User: What surface does this nanobody cover on its target, a DUF2960 domain-containing protein from Alteromonadales?

Target: MASKITYKYKNVAKEISFAYDKFHNMHEAVASEEGIDLTNYLKMVQAIEMTSKGSSAVRNYRDAEFVKMGFSDLYFIKGDPKAE

Starting nanobody: QVQLQESGGGLVQPGGSLRLSCAASGFTFDDYWDNWVRQAPGEGREWVSSIDSIDGSTYYADSVKGRFTIARDNVKNTLYLLMDSLKSDDTAVYYCARLEFPNGSLRRVRLSWGQGTQVTVSS

Folding the sequences together gives this model.
Amino acid sequence: MASKITYKYKNVAKEISFAYDKFHNMHEAVASEEGIDLTNYLKMVQAIEMTSKGSSAVRNYRDAEFVKMGFSDLYFIKGDPKAE
Amino acid sequence: QVQLQESGGGLVQPGGSLRLSCAASGFTFDDYWDNWVRQAPGEGREWVSSIDSIDGSTYYADSVKGRFTIARDNVKNTLYLLMDSLKSDDTAVYYCARLEFPNGSLRRVRLSWGQGTQVTVSS
Repeated sequence: MASKITYKYKNVAKEISFAYDKFHNMHEAVASEEGIDLTNYLKMVQAIEMTSKGSSAVRNYRDAEFVKMGFSDLYFIKGDPKAE
Repeated sequence: QVQLQESGGGLVQPGGSLRLSCAASGFTFDDYWDNWVRQAPGEGREWVSSIDSIDGSTYYADSVKGRFTIARDNVKNTLYLLMDSLKSDDTAVYYCARLEFPNGSLRRVRLSWGQGTQVTVSS
């Protein structure tokens, strides 16, 4: 199954294949493609997740941080073996 | 085995200010984030603010940005939350929590909690 991610990084449009066994989500995948270190970002996600219950704060933090890194228009395309 | 003790809570009028303290003692790893977390009556816990022990970077929930300031005194091993422009929906028990990253690991994290201090904003 070849799922794909489309995104812009610093306003340059890109498309990559998404490997579910390598990354938990599309945000980690695009950061890895651009060589961005997510260590502090992941510490914040852990801090929010471990100290909050049912919180949207992780999603809001993630979205704001990825905009700061230069990402926009992140879009996931589910793999369809019959389409390609 | 870090031990955390909050203090400085109390009753305050809307628009008022308050400073919370969290004294830390006992063994702790060098790499940790200190956190303020609050819990209003009948609600789940809400993350409020964090500070990184290594580089001092600070982080805030949108609900408190511009009104609250997190700070740490490394000599006294004490965490602070300076709360300004307090509103009635800031009423909660406030906890400090230390999230340790032994050897920088994100897999074997250690979370320690204080006992909490009550903040009540009432008019």

Reply: It covers a mostly helical patch, from target Leu42 through Thr51 and into the loop at Ser52 and Lys53. Nonpolar target residues such as Met44, Ala47 and Met50 lie there beside the charged Lys43 and polar Gln46. The nanobody meets them with all three CDR loops and part of its framework. Numbering runs sequentially along each chain, without an antibody scheme. Every structure and binding effect described here is computed, and none is measured.

User: Taking the starting design as the baseline, what does S50M do?

Reply: The mutant is less likely to bind, by the model. Binder Ser50, in CDR2, only grazes target Ala47, and with methionine there the nanobody has no reliable predicted placement. A longer side chain may lack room. The baseline stays.

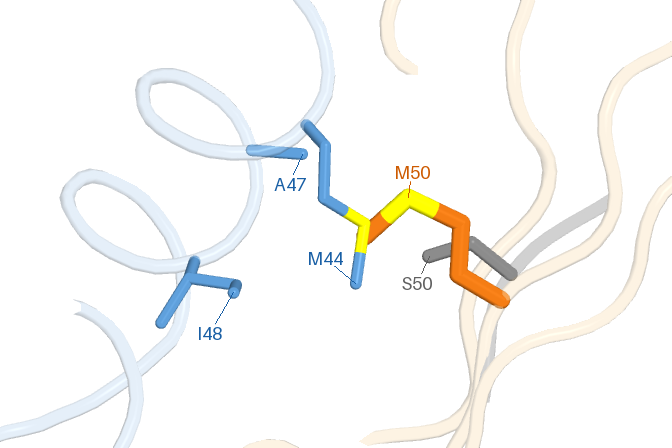
S50M, with the old side chain gray, the new one orange, and target Met44, Ala47 and Ile48 blue. These views use one predicted model apiece and draw its polar contacts as dashes; a bond that most other predictions lack is treated as absent in the text.

User: What about W33M, in CDR1?

Reply: By the model, this mutant is far more likely to bind, and it becomes the baseline. Tryptophan rests against target Lys43 and Met44, while methionine keeps both and also reaches Ala47. Elsewhere, binder Ser50 now meets target Met44, binder Tyr59 meets target Tyr61, and binder Asp62 hydrogen-bonds to target Asn60, although binder Trp47 loses its backbone hydrogen bond to target Ser52. A slimmer nonpolar side chain may let the whole nanobody settle better against the helix.

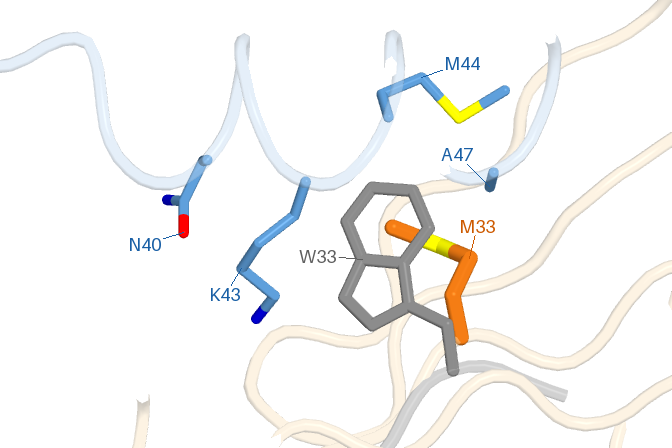
W33M beside target Asn40, Lys43, Met44 and Ala47.

User: With Met33 carried forward, how does L106S fare?

Reply: It is about as likely to bind as the baseline, by the model, and is not kept. At this CDR3 position, serine preserves leucine's contacts with target Leu42 and Lys43 and the backbone hydrogen bond to Gln46. Binder Gly104 gains a backbone hydrogen bond to target Lys43, while binder Val109 loses touch with target Gln46. Leucine's bulk seems dispensable here.

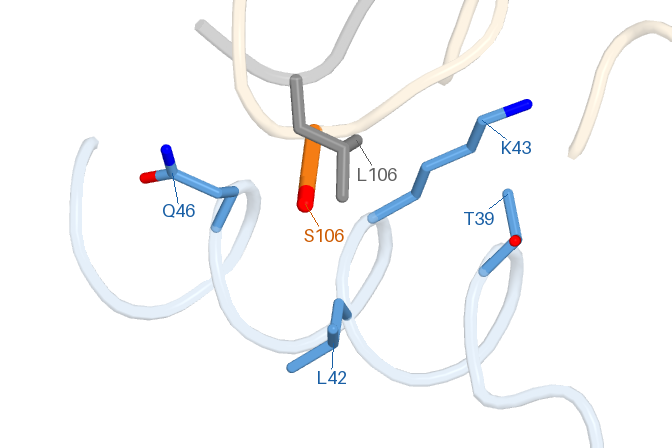
L106S beside target Thr39, Leu42, Lys43 and Gln46.

User: And S50R?

Reply: The model makes this mutant far less likely to bind. In the baseline, binder Ser50 lies against target Met44, but arginine leaves no dependable arrangement of the complex. As with methionine, crowding is a plausible cause, and a charge beside this nonpolar surface may add to the cost.

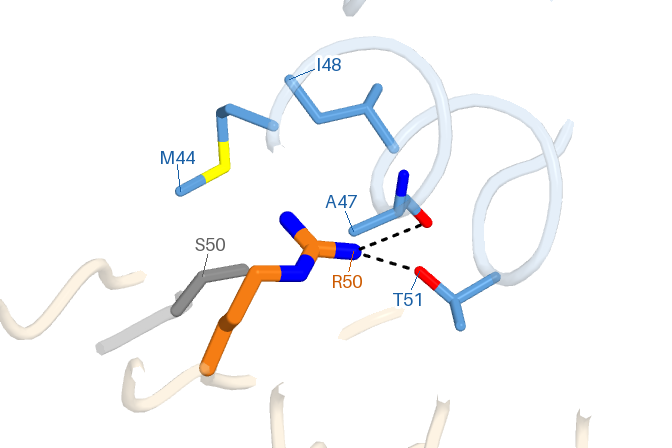
S50R with target Met44, Ala47, Ile48 and Thr51.

User: What happens with Y59W, also in CDR2?

Reply: Binding is less likely, by the model. Tyrosine and tryptophan both lean on target Met44 and Tyr61, so the larger ring finds no new partner. The contacts do not explain the decline.

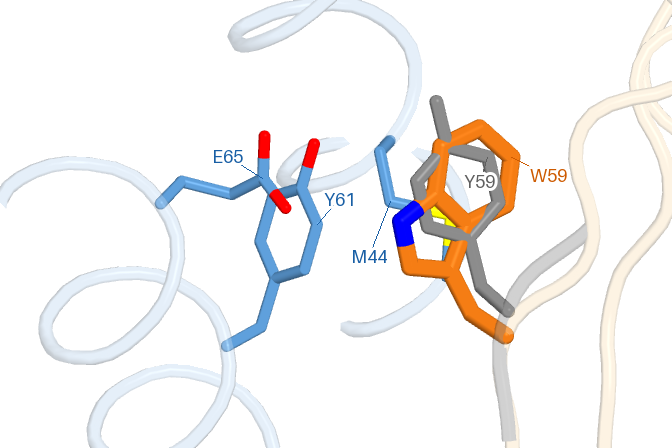
Y59W near target Met44, Tyr61 and Glu65.

User: How does M33Q compare with the baseline?

Reply: It is predicted to be less likely to bind. Glutamine keeps methionine's contacts with target Lys43 and Met44 but gives up Ala47. Binder Trp47 recovers its backbone hydrogen bond to target Ser52, and binder Asp55 gains a hydrogen bond to target Asn40, yet these do not compensate. Glutamine is close to methionine in length, which suggests that its polar tip suits this spot poorly.

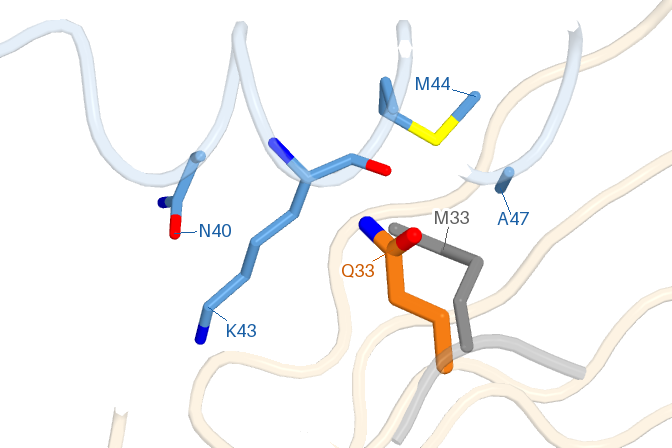
M33Q with target Asn40, Lys43, Met44 and Ala47.

User: What does L106Q do?

Reply: This change makes the nanobody less likely to bind, by the model. Glutamine retains leucine's packing against target Leu42 and Lys43 and the backbone hydrogen bond to Gln46. It also adds hydrogen bonds to the target's Leu42 backbone and to Gln46. Those may not repay the cost of taking an amide out of water, though the contacts alone reveal no loss.

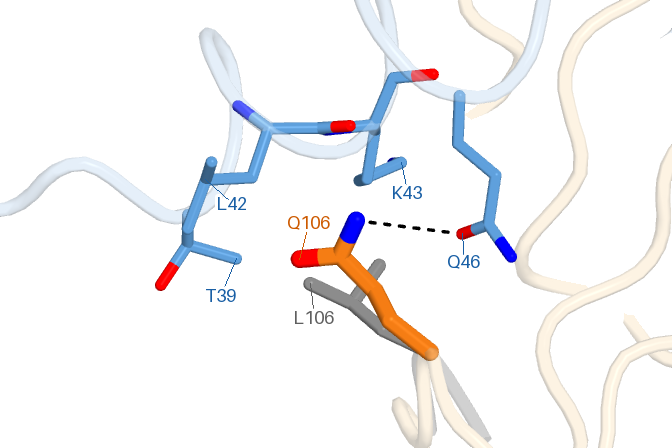
L106Q alongside target Thr39, Leu42, Lys43 and Gln46.

User: And F101S, in CDR3?

Reply: The mutant is far less likely to bind, by the model. Binder Phe101 lies against target Lys43, whereas serine makes no lasting contact with the target. Lysine has a long hydrocarbon stem below its charge, and a broad aromatic ring probably covers that stem in a way serine cannot.

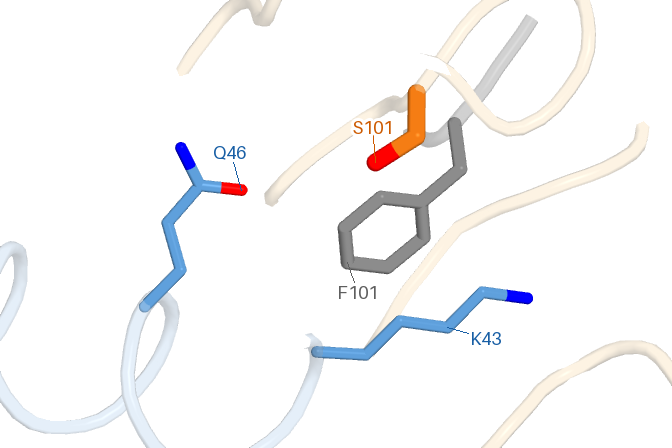
F101S near target Lys43 and Gln46.

User: What about F101N at the same position?

Reply: By the model, it is less likely to bind than the baseline. Asparagine loses the ring's hold on target Lys43 and finds no stable substitute. The loop appears to adjust: binder Pro102 meets target Lys43, and binder Asn103 makes a backbone hydrogen bond to target Gln46. However, binder Leu106 comes away from target Leu42 and Lys43, and binder Asp62 loses its bond to target Asn60. The ring may therefore also help position its neighbours.

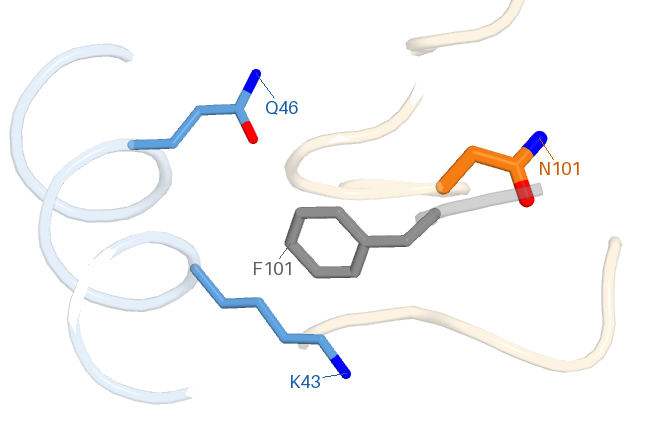
F101N with target Lys43 and Gln46.

User: How does M33D fare?

Reply: Binding becomes far less likely, by the model. Methionine sits against target Lys43, Met44 and Ala47, but aspartate only brushes them. Although the lysine is close, no salt bridge to the new residue appears. A short, charged side chain probably leaves this site underfilled and is costly to bury.

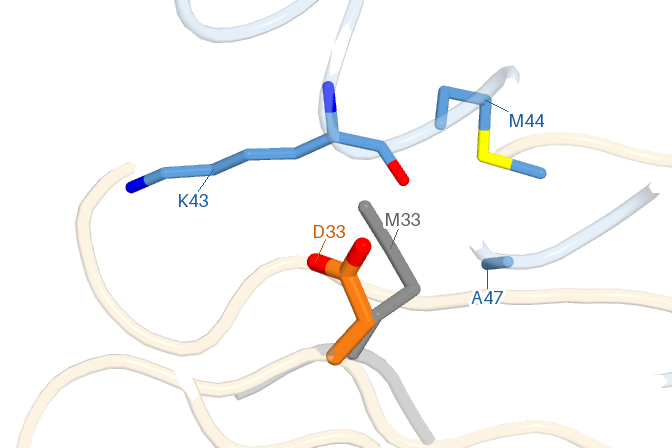
M33D beside target Lys43, Met44 and Ala47.

User: What is the outcome for L106F?

Reply: The model rates it less likely to bind. Phenylalanine keeps leucine's contacts with target Leu42 and Lys43, holds the backbone hydrogen bond to Gln46, and extends to Thr39. That wider reach does not account for the result, though the rigid ring may fit the loop awkwardly.

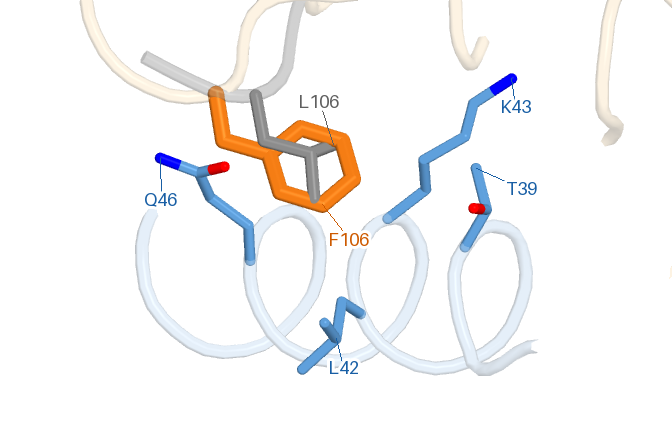
L106F with target Thr39, Leu42, Lys43 and Gln46.

User: And F101T?

Reply: This mutant is less likely to bind, by the model. Threonine only skims target Lys43, where phenylalanine makes full contact, and a new contact between binder Leu106 and target Gln46 does not make up the difference. Like serine and asparagine, threonine seems too small or too polar to replace the ring.

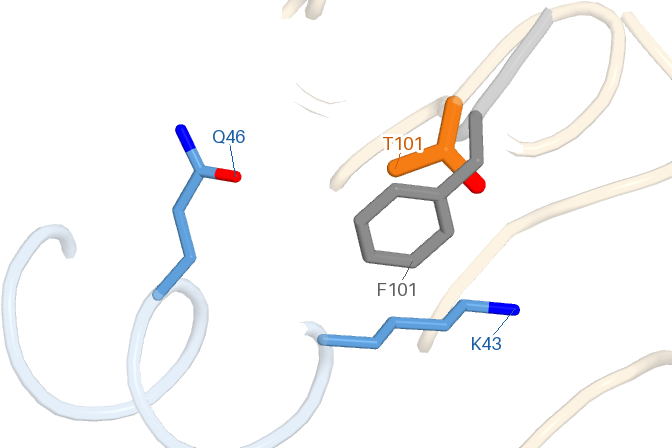
F101T beside target Lys43 and Gln46.

User: What does V109T do, further along CDR3?

Reply: The predicted likelihood of binding is essentially unchanged, so the baseline keeps valine. Valine touches target Gln46 and Met50. The similarly shaped threonine stays against Gln46 and hydrogen-bonds to it, but lets go of Met50. The polar gain and nonpolar loss may roughly cancel.

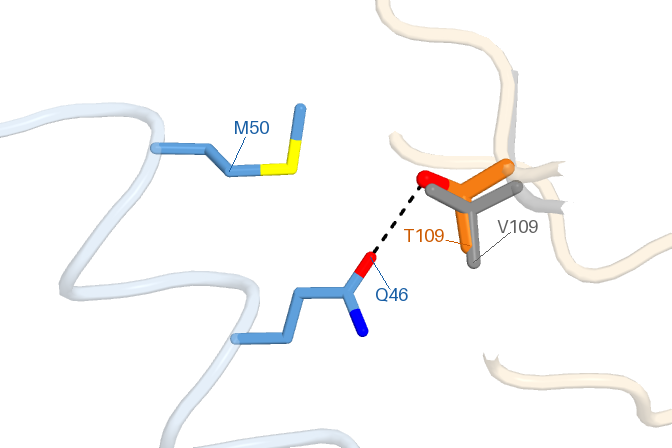
V109T near target Gln46 and Met50.

User: How about L99H?

Reply: It is less likely to bind, according to the model. Binder Leu99, in CDR3, nestles against target Gln46, Ala47 and Met50. Histidine keeps these partners and adds a hydrogen bond to Gln46. A flat, polar ring probably matches the alanine and methionine less well than leucine does, even with that bond.

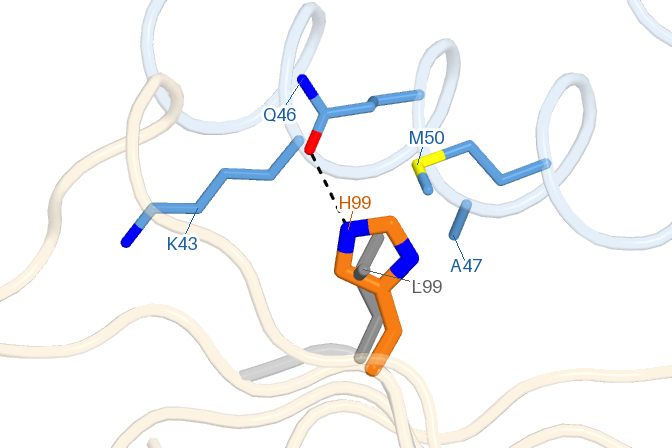
L99H with target Lys43, Gln46, Ala47 and Met50.

User: What happens with L111F?

Reply: By the model, the change leaves the nanobody less likely to bind. Leucine at this CDR3 position contacts target Met50, and phenylalanine reaches Thr51 too. Binder Trp47 also gains target Thr51, and binder Asp55 hydrogen-bonds to target Asn40. In exchange, binder Val109 parts from target Gln46 and Met50, and binder Asp62 loses its bond to target Asn60. The ring may win its space by displacing its neighbours.

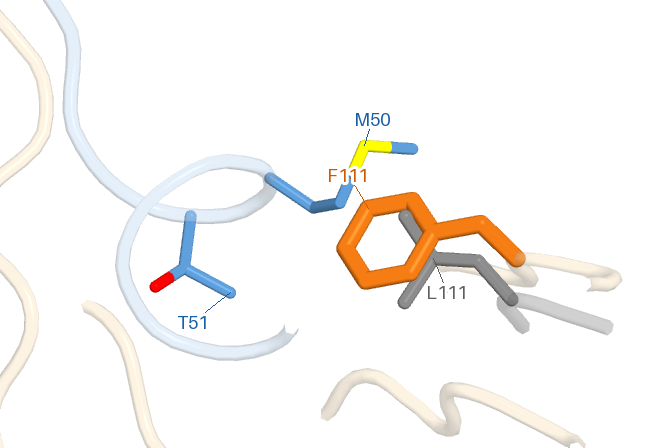
L111F beside target Met50 and Thr51.

User: And D31E, in CDR1?

Reply: The mutant is about equally likely to bind, by the model, and the change is not adopted. Aspartate and glutamate each form a salt bridge with target Lys43. The flexible lysine can presumably accommodate either length of acid.

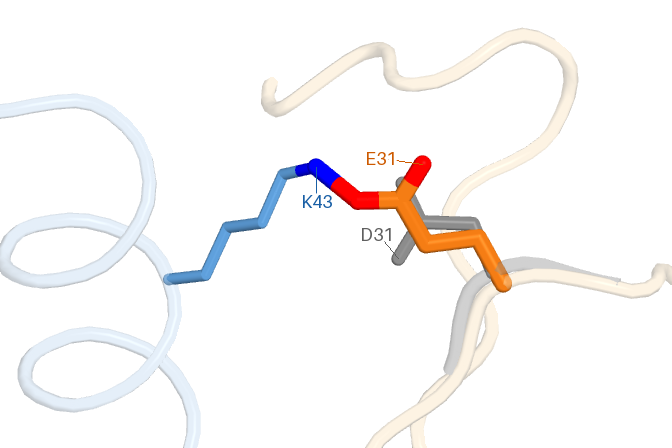
D31E with target Lys43.

User: What does M33I do?

Reply: This mutant is more likely to bind, by the model, and becomes the baseline. Isoleucine touches target Lys43, Met44 and Ala47 just as methionine does, so the contacts do not explain the gain. Its branched, less flexible side chain may fill the site more snugly or give up less freedom on binding.

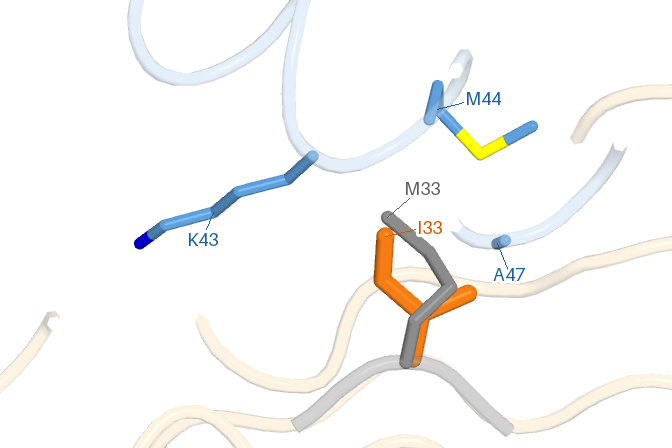
M33I beside target Lys43, Met44 and Ala47.

User: Which design ranks highest overall?

Reply: The one with isoleucine at position 33, which differs from the start only by W33I. It is far more likely to bind than the starting nanobody, by the model, and its interface is predicted with moderate confidence.

Its sequence: QVQLQESGGGLVQPGGSLRLSCAASGFTFDDYIDNWVRQAPGEGREWVSSIDSIDGSTYYADSVKGRFTIARDNVKNTLYLLMDSLKSDDTAVYYCARLEFPNGSLRRVRLSWGQGTQVTVSS

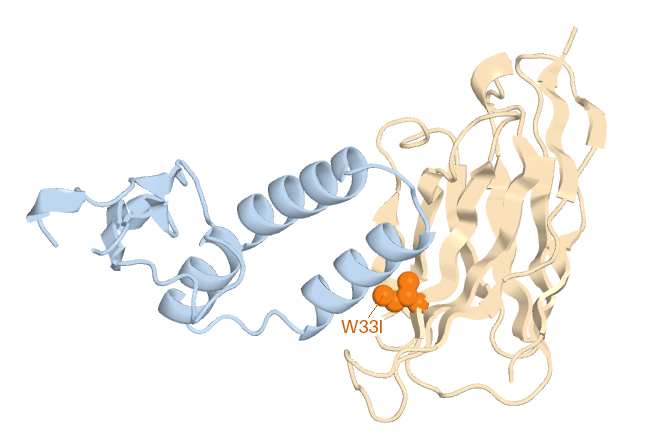
The whole final complex, with the target pale blue, the binder pale orange and the changed side chain, binder Ile33, as orange spheres.

User: So what does this target want from a binder?

Reply: The predictions favor well-fitted nonpolar side chains along the target helix. Binder position 33 does best with a medium-sized hydrophobic residue against target Lys43, Met44 and Ala47, with isoleucine ahead of methionine. Target Lys43 is also met by binder Phe101, which outranks every replacement tried, and by an acid at binder position 31, either aspartate or glutamate. Around target Met50, leucine is favored at binder positions 99 and 111, while 109 accepts valine or threonine. Near target Met44, the preference is for the binder's small Ser50 and for Tyr59. Binder position 106 tolerates leucine or serine, keeping its backbone hydrogen bond to target Gln46.

The framework supplies the rest of the modelled interface, though no mutant tests it: binder Val37 and Trp113 meet target Thr51, binder Trp47 meets target Ile48, and binder Arg45 and Asp62 hydrogen-bond to target Lys53 and Asn60, respectively.

In the binder, the predictions disfavor tryptophan, glutamine or aspartate at 33, long side chains at 50, small polar residues at 101, and bulkier aromatic replacements at 59, 106 and 111. They also disfavor histidine at 99 and glutamine at 106 despite the added hydrogen bonds, which suggests that fit matters more on this surface than extra contacts.